# Editing an antibody against a Variovorax transporter

The binder, an antibody Fv, covers a surface made of two helical stretches and the loops that follow them, where aromatic side chains lie among charged and polar ones. The target is a Variovorax transporter, possibly just one domain of it.

Target sequence: MNPDIQLRHDVFAQLNWDPAVNACDVDVCVENGVVTLRGEVADEAQRQAAERAARRTEGLTTLQNRLIVRDSAGLHTLTQRTA

Starting design: VH: EVKLHQSGAELVNPGASVKISCKAPGYTFSIAIIEWVKQRPGHGLEWIGEIDIEDGETNYNEKFKDKATFTADTSSNTAYMQLSSLTSDDSAVYYCAKSYKPYWGQGTTVTVSS VL: DIELTQSPSSMYASLGERVTITCKASQDIGKMLNWFQQKPGKSPKTLIYHAKFLADGVPSRFSGSGSGQDYSLIISSLEFEDMGIYYCLQNKKRPFTFGGGTKLELK

All structures and outcomes here come from computation, not measurement. Numbering is sequential along each chain. Binder residues are marked heavy or light, and all others belong to the target. Each variant is built on and compared with the baseline, the best design so far.

## Variant 1

Heavy S99R, heavy Y100V and light F96N change three residues. Heavy Ser99 grazes Gln14 and Trp17, heavy Tyr100 rests against Ala13 and Trp17, and light Phe96 against Pro19. This binder is predicted to bind less avidly than the baseline. No reliable pose emerges. Losing two aromatic rings may matter, but the edits cannot be separated.

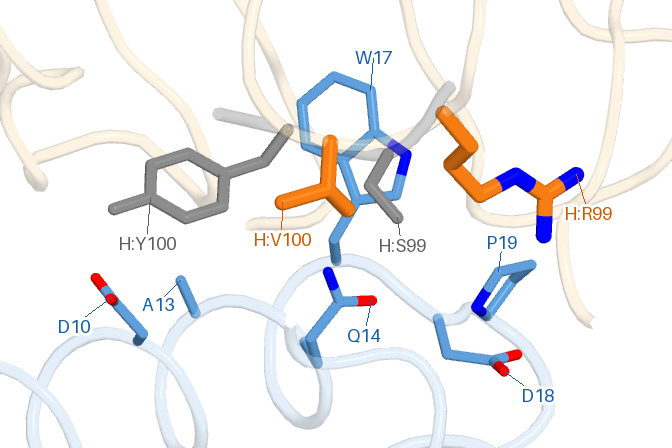
Heavy Y100V and S99R near Ala13, Gln14 and Trp17, with old side chains gray, new ones orange and target residues blue. Only one of the repeated predictions is pictured each time, with dashes for its possible hydrogen bonds; some don't hold up in repeat predictions, and the text doesn't count them.

## Variant 2

Light F96H alone replaces the ring lying against Pro19. The binder is predicted to engage the target less tightly. Its placement is uncertain, but the smaller, more polar histidine probably suits proline's hydrocarbon ring less well.

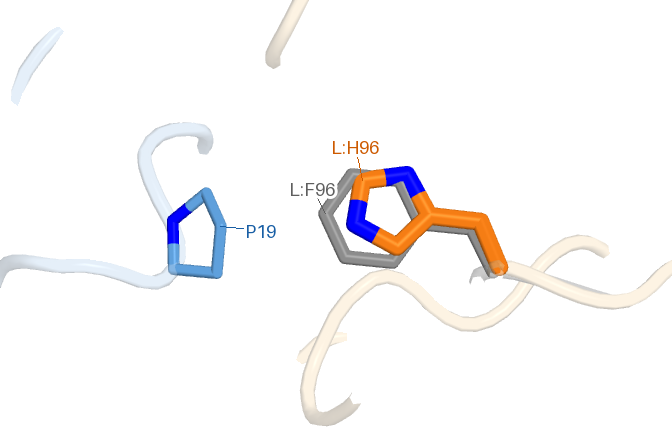
Light F96H beside Pro19, with the variant laid onto the earlier pose.

## Variant 3

Heavy Y100F removes the hydroxyl from the ring touching Ala13 and Trp17, while light R94K replaces an arginine that brushes Pro19. Predicted affinity turns out lower. Both edits are conservative, and with no dependable pose the loss goes unexplained.

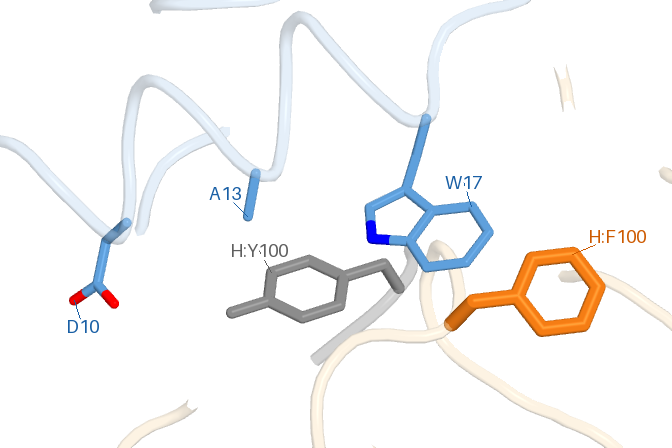
Heavy Y100F with Asp10, Ala13 and Trp17.

## Variant 4

Heavy I31S shrinks a residue that leans on Arg55 and Arg56 and hydrogen-bonds to Arg56 through its backbone. Light N91S shortens one that hydrogen-bonds to the Trp17 backbone. Computed affinity worsens. The pose is unresolved, though either serine might fall short of the old contacts.

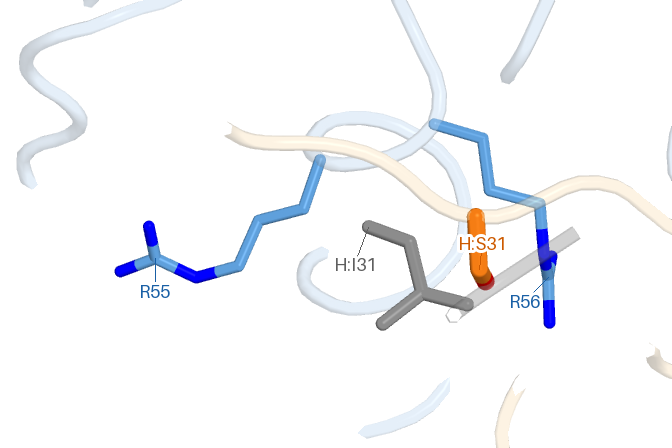
Heavy I31S near Arg55 and Arg56, superimposed on the earlier pose.

## Variant 5

Light N91Q keeps the amide that bonds to the Trp17 backbone but adds a carbon. This binder is expected to grip the target worse. No trustworthy pose results; the hydrogen bond may require asparagine's exact reach.

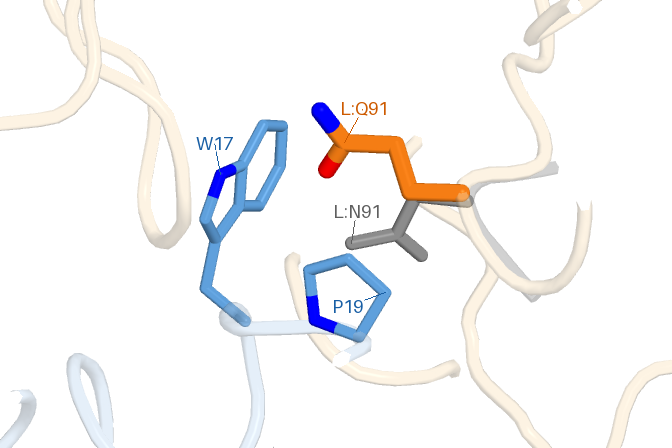
Light N91Q near Trp17 and Pro19, overlaid on the earlier pose.

## Variant 6

Heavy S99D puts an acid in place of the serine grazing Gln14 and Trp17. The binder should bind more avidly, by prediction, and becomes the baseline. Heavy Asp99 only brushes Gln14 and Arg56, and heavy Asp52 loses its salt bridge to Arg56. Negative charge near that arginine may help, but the contacts do not clearly explain the gain.

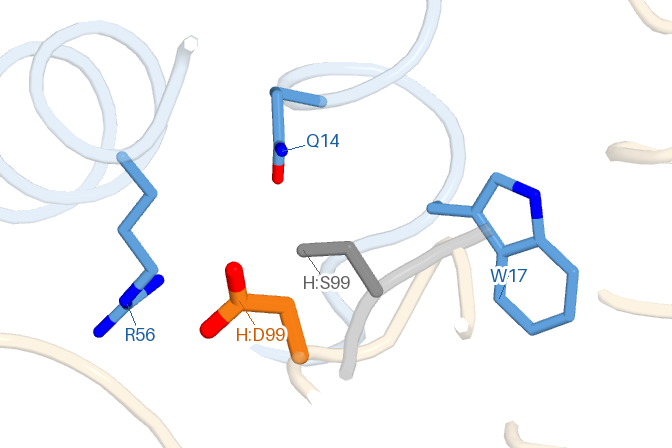
Heavy S99D with Gln14, Trp17 and Arg56.

## Variant 7

Heavy K98D reverses the charge of a lysine paired with Glu58. Light Y49M replaces a ring spanning Phe12, Ala13, Asn16 and Trp17. Predicted engagement is far less tight. No credible pose remains, and either charge repulsion or lost aromatic packing could be responsible.

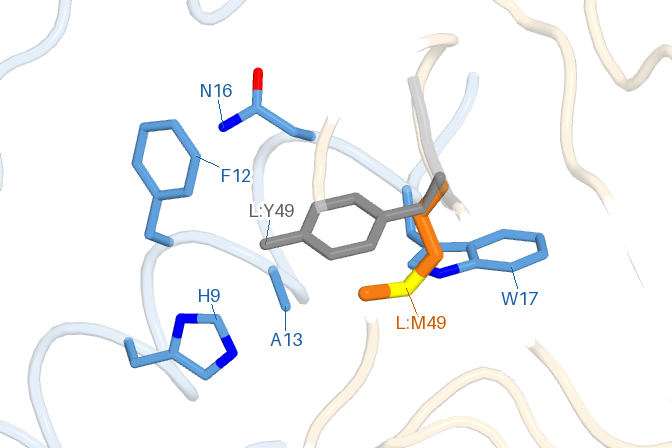
Light Y49M near Phe12, Ala13, Asn16 and Trp17, placed on the earlier pose.

## Variant 8

Heavy I31L alters the contact with Arg55 and Arg56, heavy K101P removes a lysine salt-bridged to Asp10, and light M32R replaces a methionine resting on Pro19. Predicted affinity turns out higher, and all three edits enter the baseline.

Light Arg32 still lies against Pro19 and adds a hydrogen bond to the Val21 backbone. Heavy Leu31 touches Arg56, while heavy Pro101 has no lasting contact. Light Thr46 reaches Trp17 as light Asn34 leaves it, and the heavy Tyr100 backbone bonds to Gln14. Heavy Thr28 and heavy Lys98 lose their bonds to Glu58. Arginine's long stem and polar tip plausibly suit the Pro19 loop, although no edit is isolated.

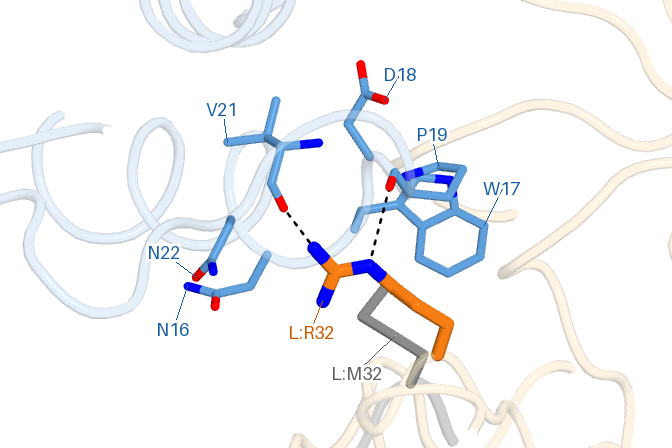
Light M32R beside Asn16, Asp18, Pro19 and Val21.

## Variant 9

Heavy I33V trims a side chain lying against Arg56, and heavy P102Q replaces a proline touching Trp17. Computed affinity improves greatly, so both edits are carried forward.

Heavy Gln102 stays against Trp17, while heavy Val33 only skims Arg56. Heavy Thr28 now packs against Arg56 and bonds to its backbone, and the heavy Tyr27 backbone bonds to Glu58. Heavy Tyr100 leaves Ala13 and Gln14. The pair may let the first heavy-chain loop, CDR-H1, settle more closely.

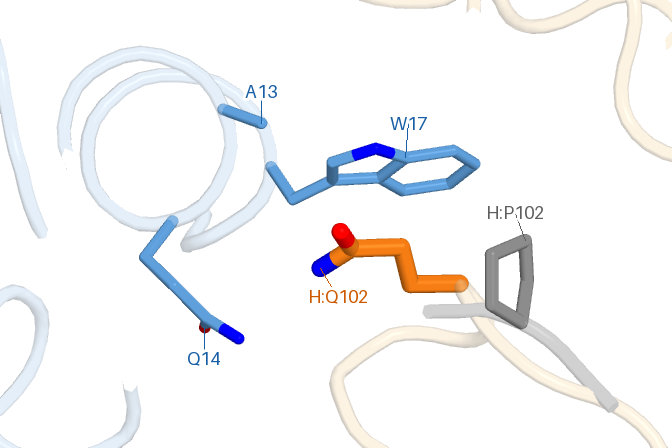
Heavy P102Q with Ala13, Gln14 and Trp17.

## Variant 10

Light N91S, now alone, shortens the residue bonded to the Trp17 backbone. The modelled grip is far worse. Light Ser91 touches Pro19 instead, and heavy Tyr27 and heavy Thr28 lose backbone hydrogen bonds at Arg56 and Glu58. New packing on Arg52 and Arg56 does not compensate. Since glutamine also lost ground here, side-chain length seems critical.

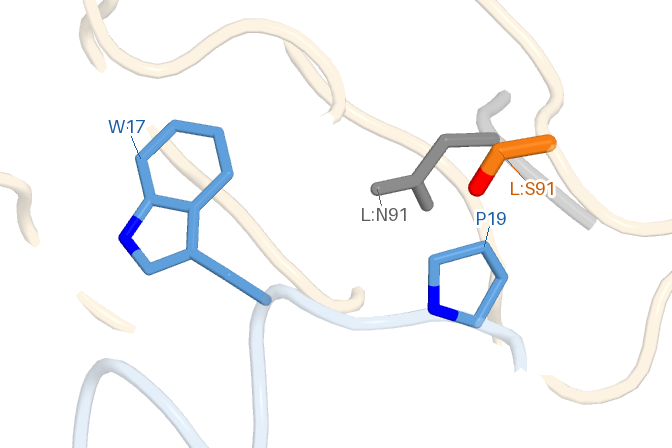
Light N91S with Trp17 and Pro19.

## Variant 11

Heavy D99G removes a side chain that in this baseline hydrogen-bonds to Gln14. The binder is expected to bind far less avidly. The pose shifts: heavy Gly99 and heavy Glu35 bond to Trp17, while CDR-H1 loses contacts with Arg56 and Glu58. The aspartate probably helps fix the binder's orientation, which flexible glycine cannot do.

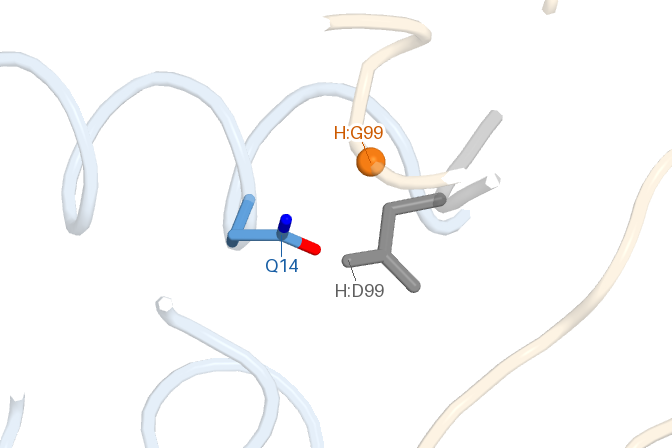
Heavy D99G near Gln14, with the old binder laid onto the new pose.

## Variant 12

Heavy D52Q neutralizes an aspartate that has no persistent target contact in the baseline. Predicted engagement is much less tight. Heavy Gln52 merely grazes Arg52, heavy Asp99 loses its Gln14 bond, and heavy Tyr100 and light Phe36 leave Trp17. The effect appears indirect, perhaps through loop shape or lost negative charge near the target's arginines.

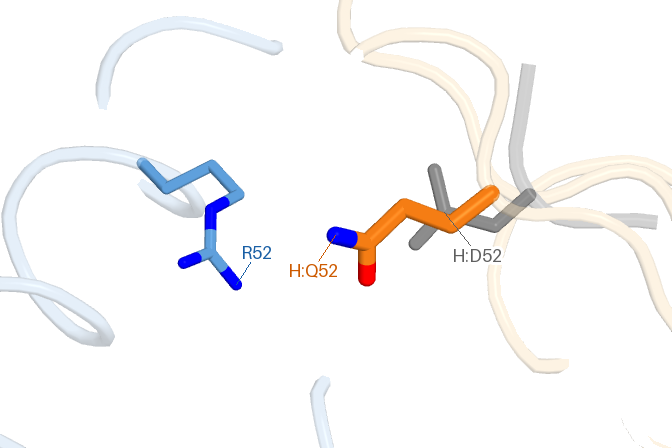
Heavy D52Q with the target's Arg52.

## Variant 13

Heavy Y103N replaces a ring that brushes Gln14, and light N91G removes the amide bonded to the Trp17 backbone. Computed affinity turns out far lower. Heavy Asn103 makes no stable contact, light Gly91 just skims Pro19, and CDR-H1 again loses hydrogen bonds. The resemblance to variant 10 implicates light position 91, though the heavy edit may contribute.

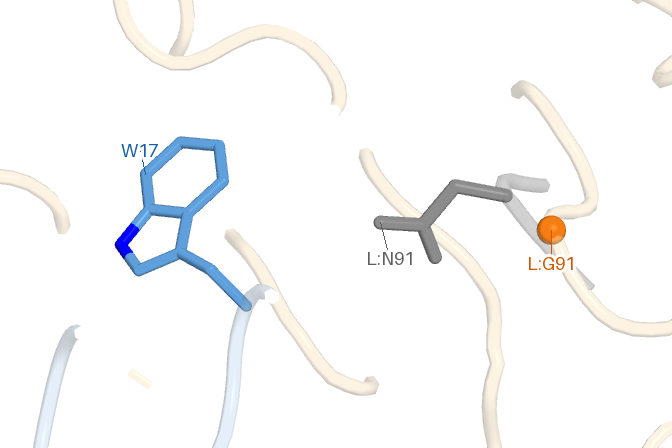
Light N91G with Trp17.

## Variant 14

Heavy A32L enlarges a residue in faint contact with Arg56. Predicted affinity worsens. The leucine makes no better contact, while heavy Thr28 loses its hold on Arg56 and heavy Tyr27 its bond to Glu58. The added bulk probably displaces the loop.

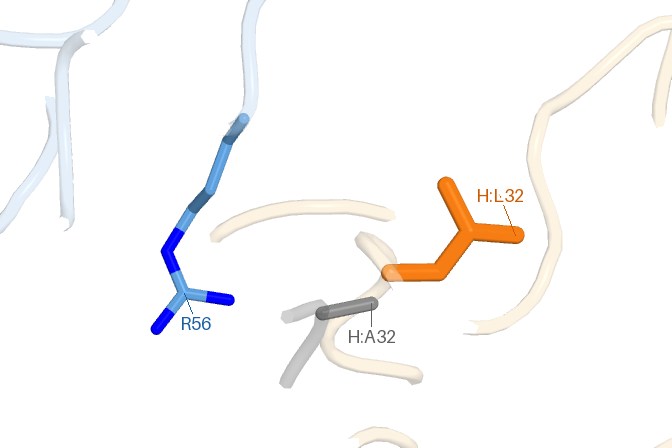
Heavy A32L with Arg56.

## Variant 15

Heavy G26D replaces a glycine grazing Glu58, heavy Y27V a tyrosine whose backbone bonds to Glu58, and light F53V a ring against Phe12 and Asn16. This binder is predicted to grip far worse. None of the new residues keeps a contact, and heavy Thr28 loses hydrogen bonds to Arg56 and Glu58. An acid near Glu58 and two smaller side chains are all plausible causes.

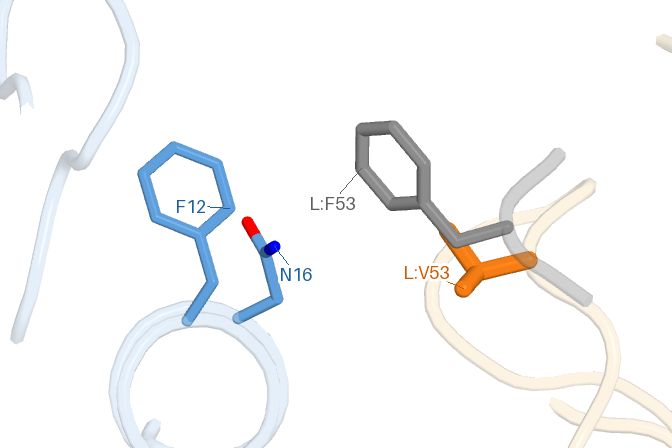
Light F53V with Phe12 and Asn16.

## Variant 16

Heavy Y100F alters the ring now covering Trp17, Asp18 and Pro19, and light F53L replaces the one against Phe12 and Asn16. Light D56Y removes an aspartate that bonds to Gln6 but sits near the like-charged Asp10. The binder is expected to bind far less avidly.

The pose moves. Heavy Phe100 retains only Trp17, light Leu53 only Phe12, and light Tyr56 rests on Gln6 and His9. Heavy Asp52 regains its salt bridge, but heavy Thr28 leaves Arg56 and heavy Gln102 leaves Trp17. Reduced packing may outweigh any relief of repulsion, though no single edit can be blamed.

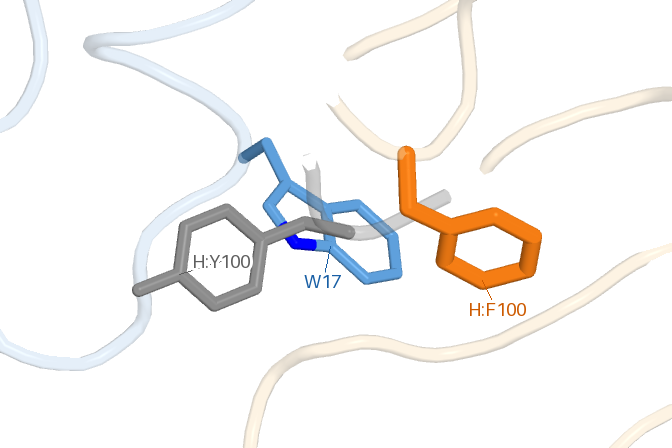
Heavy Y100F near Trp17, with the old binder superimposed on the new pose.

## What the predictions favor

The best design is variant 9, carrying heavy I31L, I33V, S99D, K101P and P102Q with light M32R. Its interface is confidently modelled, and it is predicted to bind far better than the starting design.

Final design: VH: EVKLHQSGAELVNPGASVKISCKAPGYTFSLAVIEWVKQRPGHGLEWIGEIDIEDGETNYNEKFKDKATFTADTSSNTAYMQLSSLTSDDSAVYYCAKDYPQYWGQGTTVTVSS VL: DIELTQSPSSMYASLGERVTITCKASQDIGKRLNWFQQKPGKSPKTLIYHAKFLADGVPSRFSGSGSGQDYSLIISSLEFEDMGIYYCLQNKKRPFTFGGGTKLELK

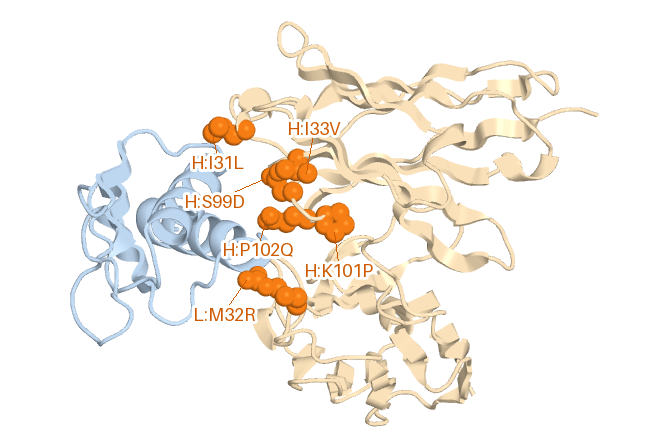
The final complex, with the target pale blue, the binder pale orange and side chains that differ from the start as orange spheres.

The predictions favor enclosing Trp17 with heavy Tyr100 and Gln102 and light Asn34, Phe36, Thr46 and Tyr49. Its backbone calls for asparagine at light 91, where longer and shorter replacements both lose. Nearby, the models prefer aspartate at heavy 99 to bond with Gln14, and phenylalanine over histidine at light 96. Designs keeping aromatic rings at light 49 and 53, against the Phe12 helix, fare better, as do those with arginine at light 32 bonding to the backbone of Asn16, Asp18 and Val21. That evidence comes only from combined edits.

At Arg55, Arg56 and Glu58, the favored CDR-H1 offers hydrogen bonds from heavy Tyr27 and Thr28, an aliphatic side chain at heavy 31 and a small one at heavy 32. The starting salt bridges appear dispensable. The predictions argue against bulk at heavy 32, glycine at heavy 99 and glutamine in place of heavy Asp52, which matters even without a direct contact.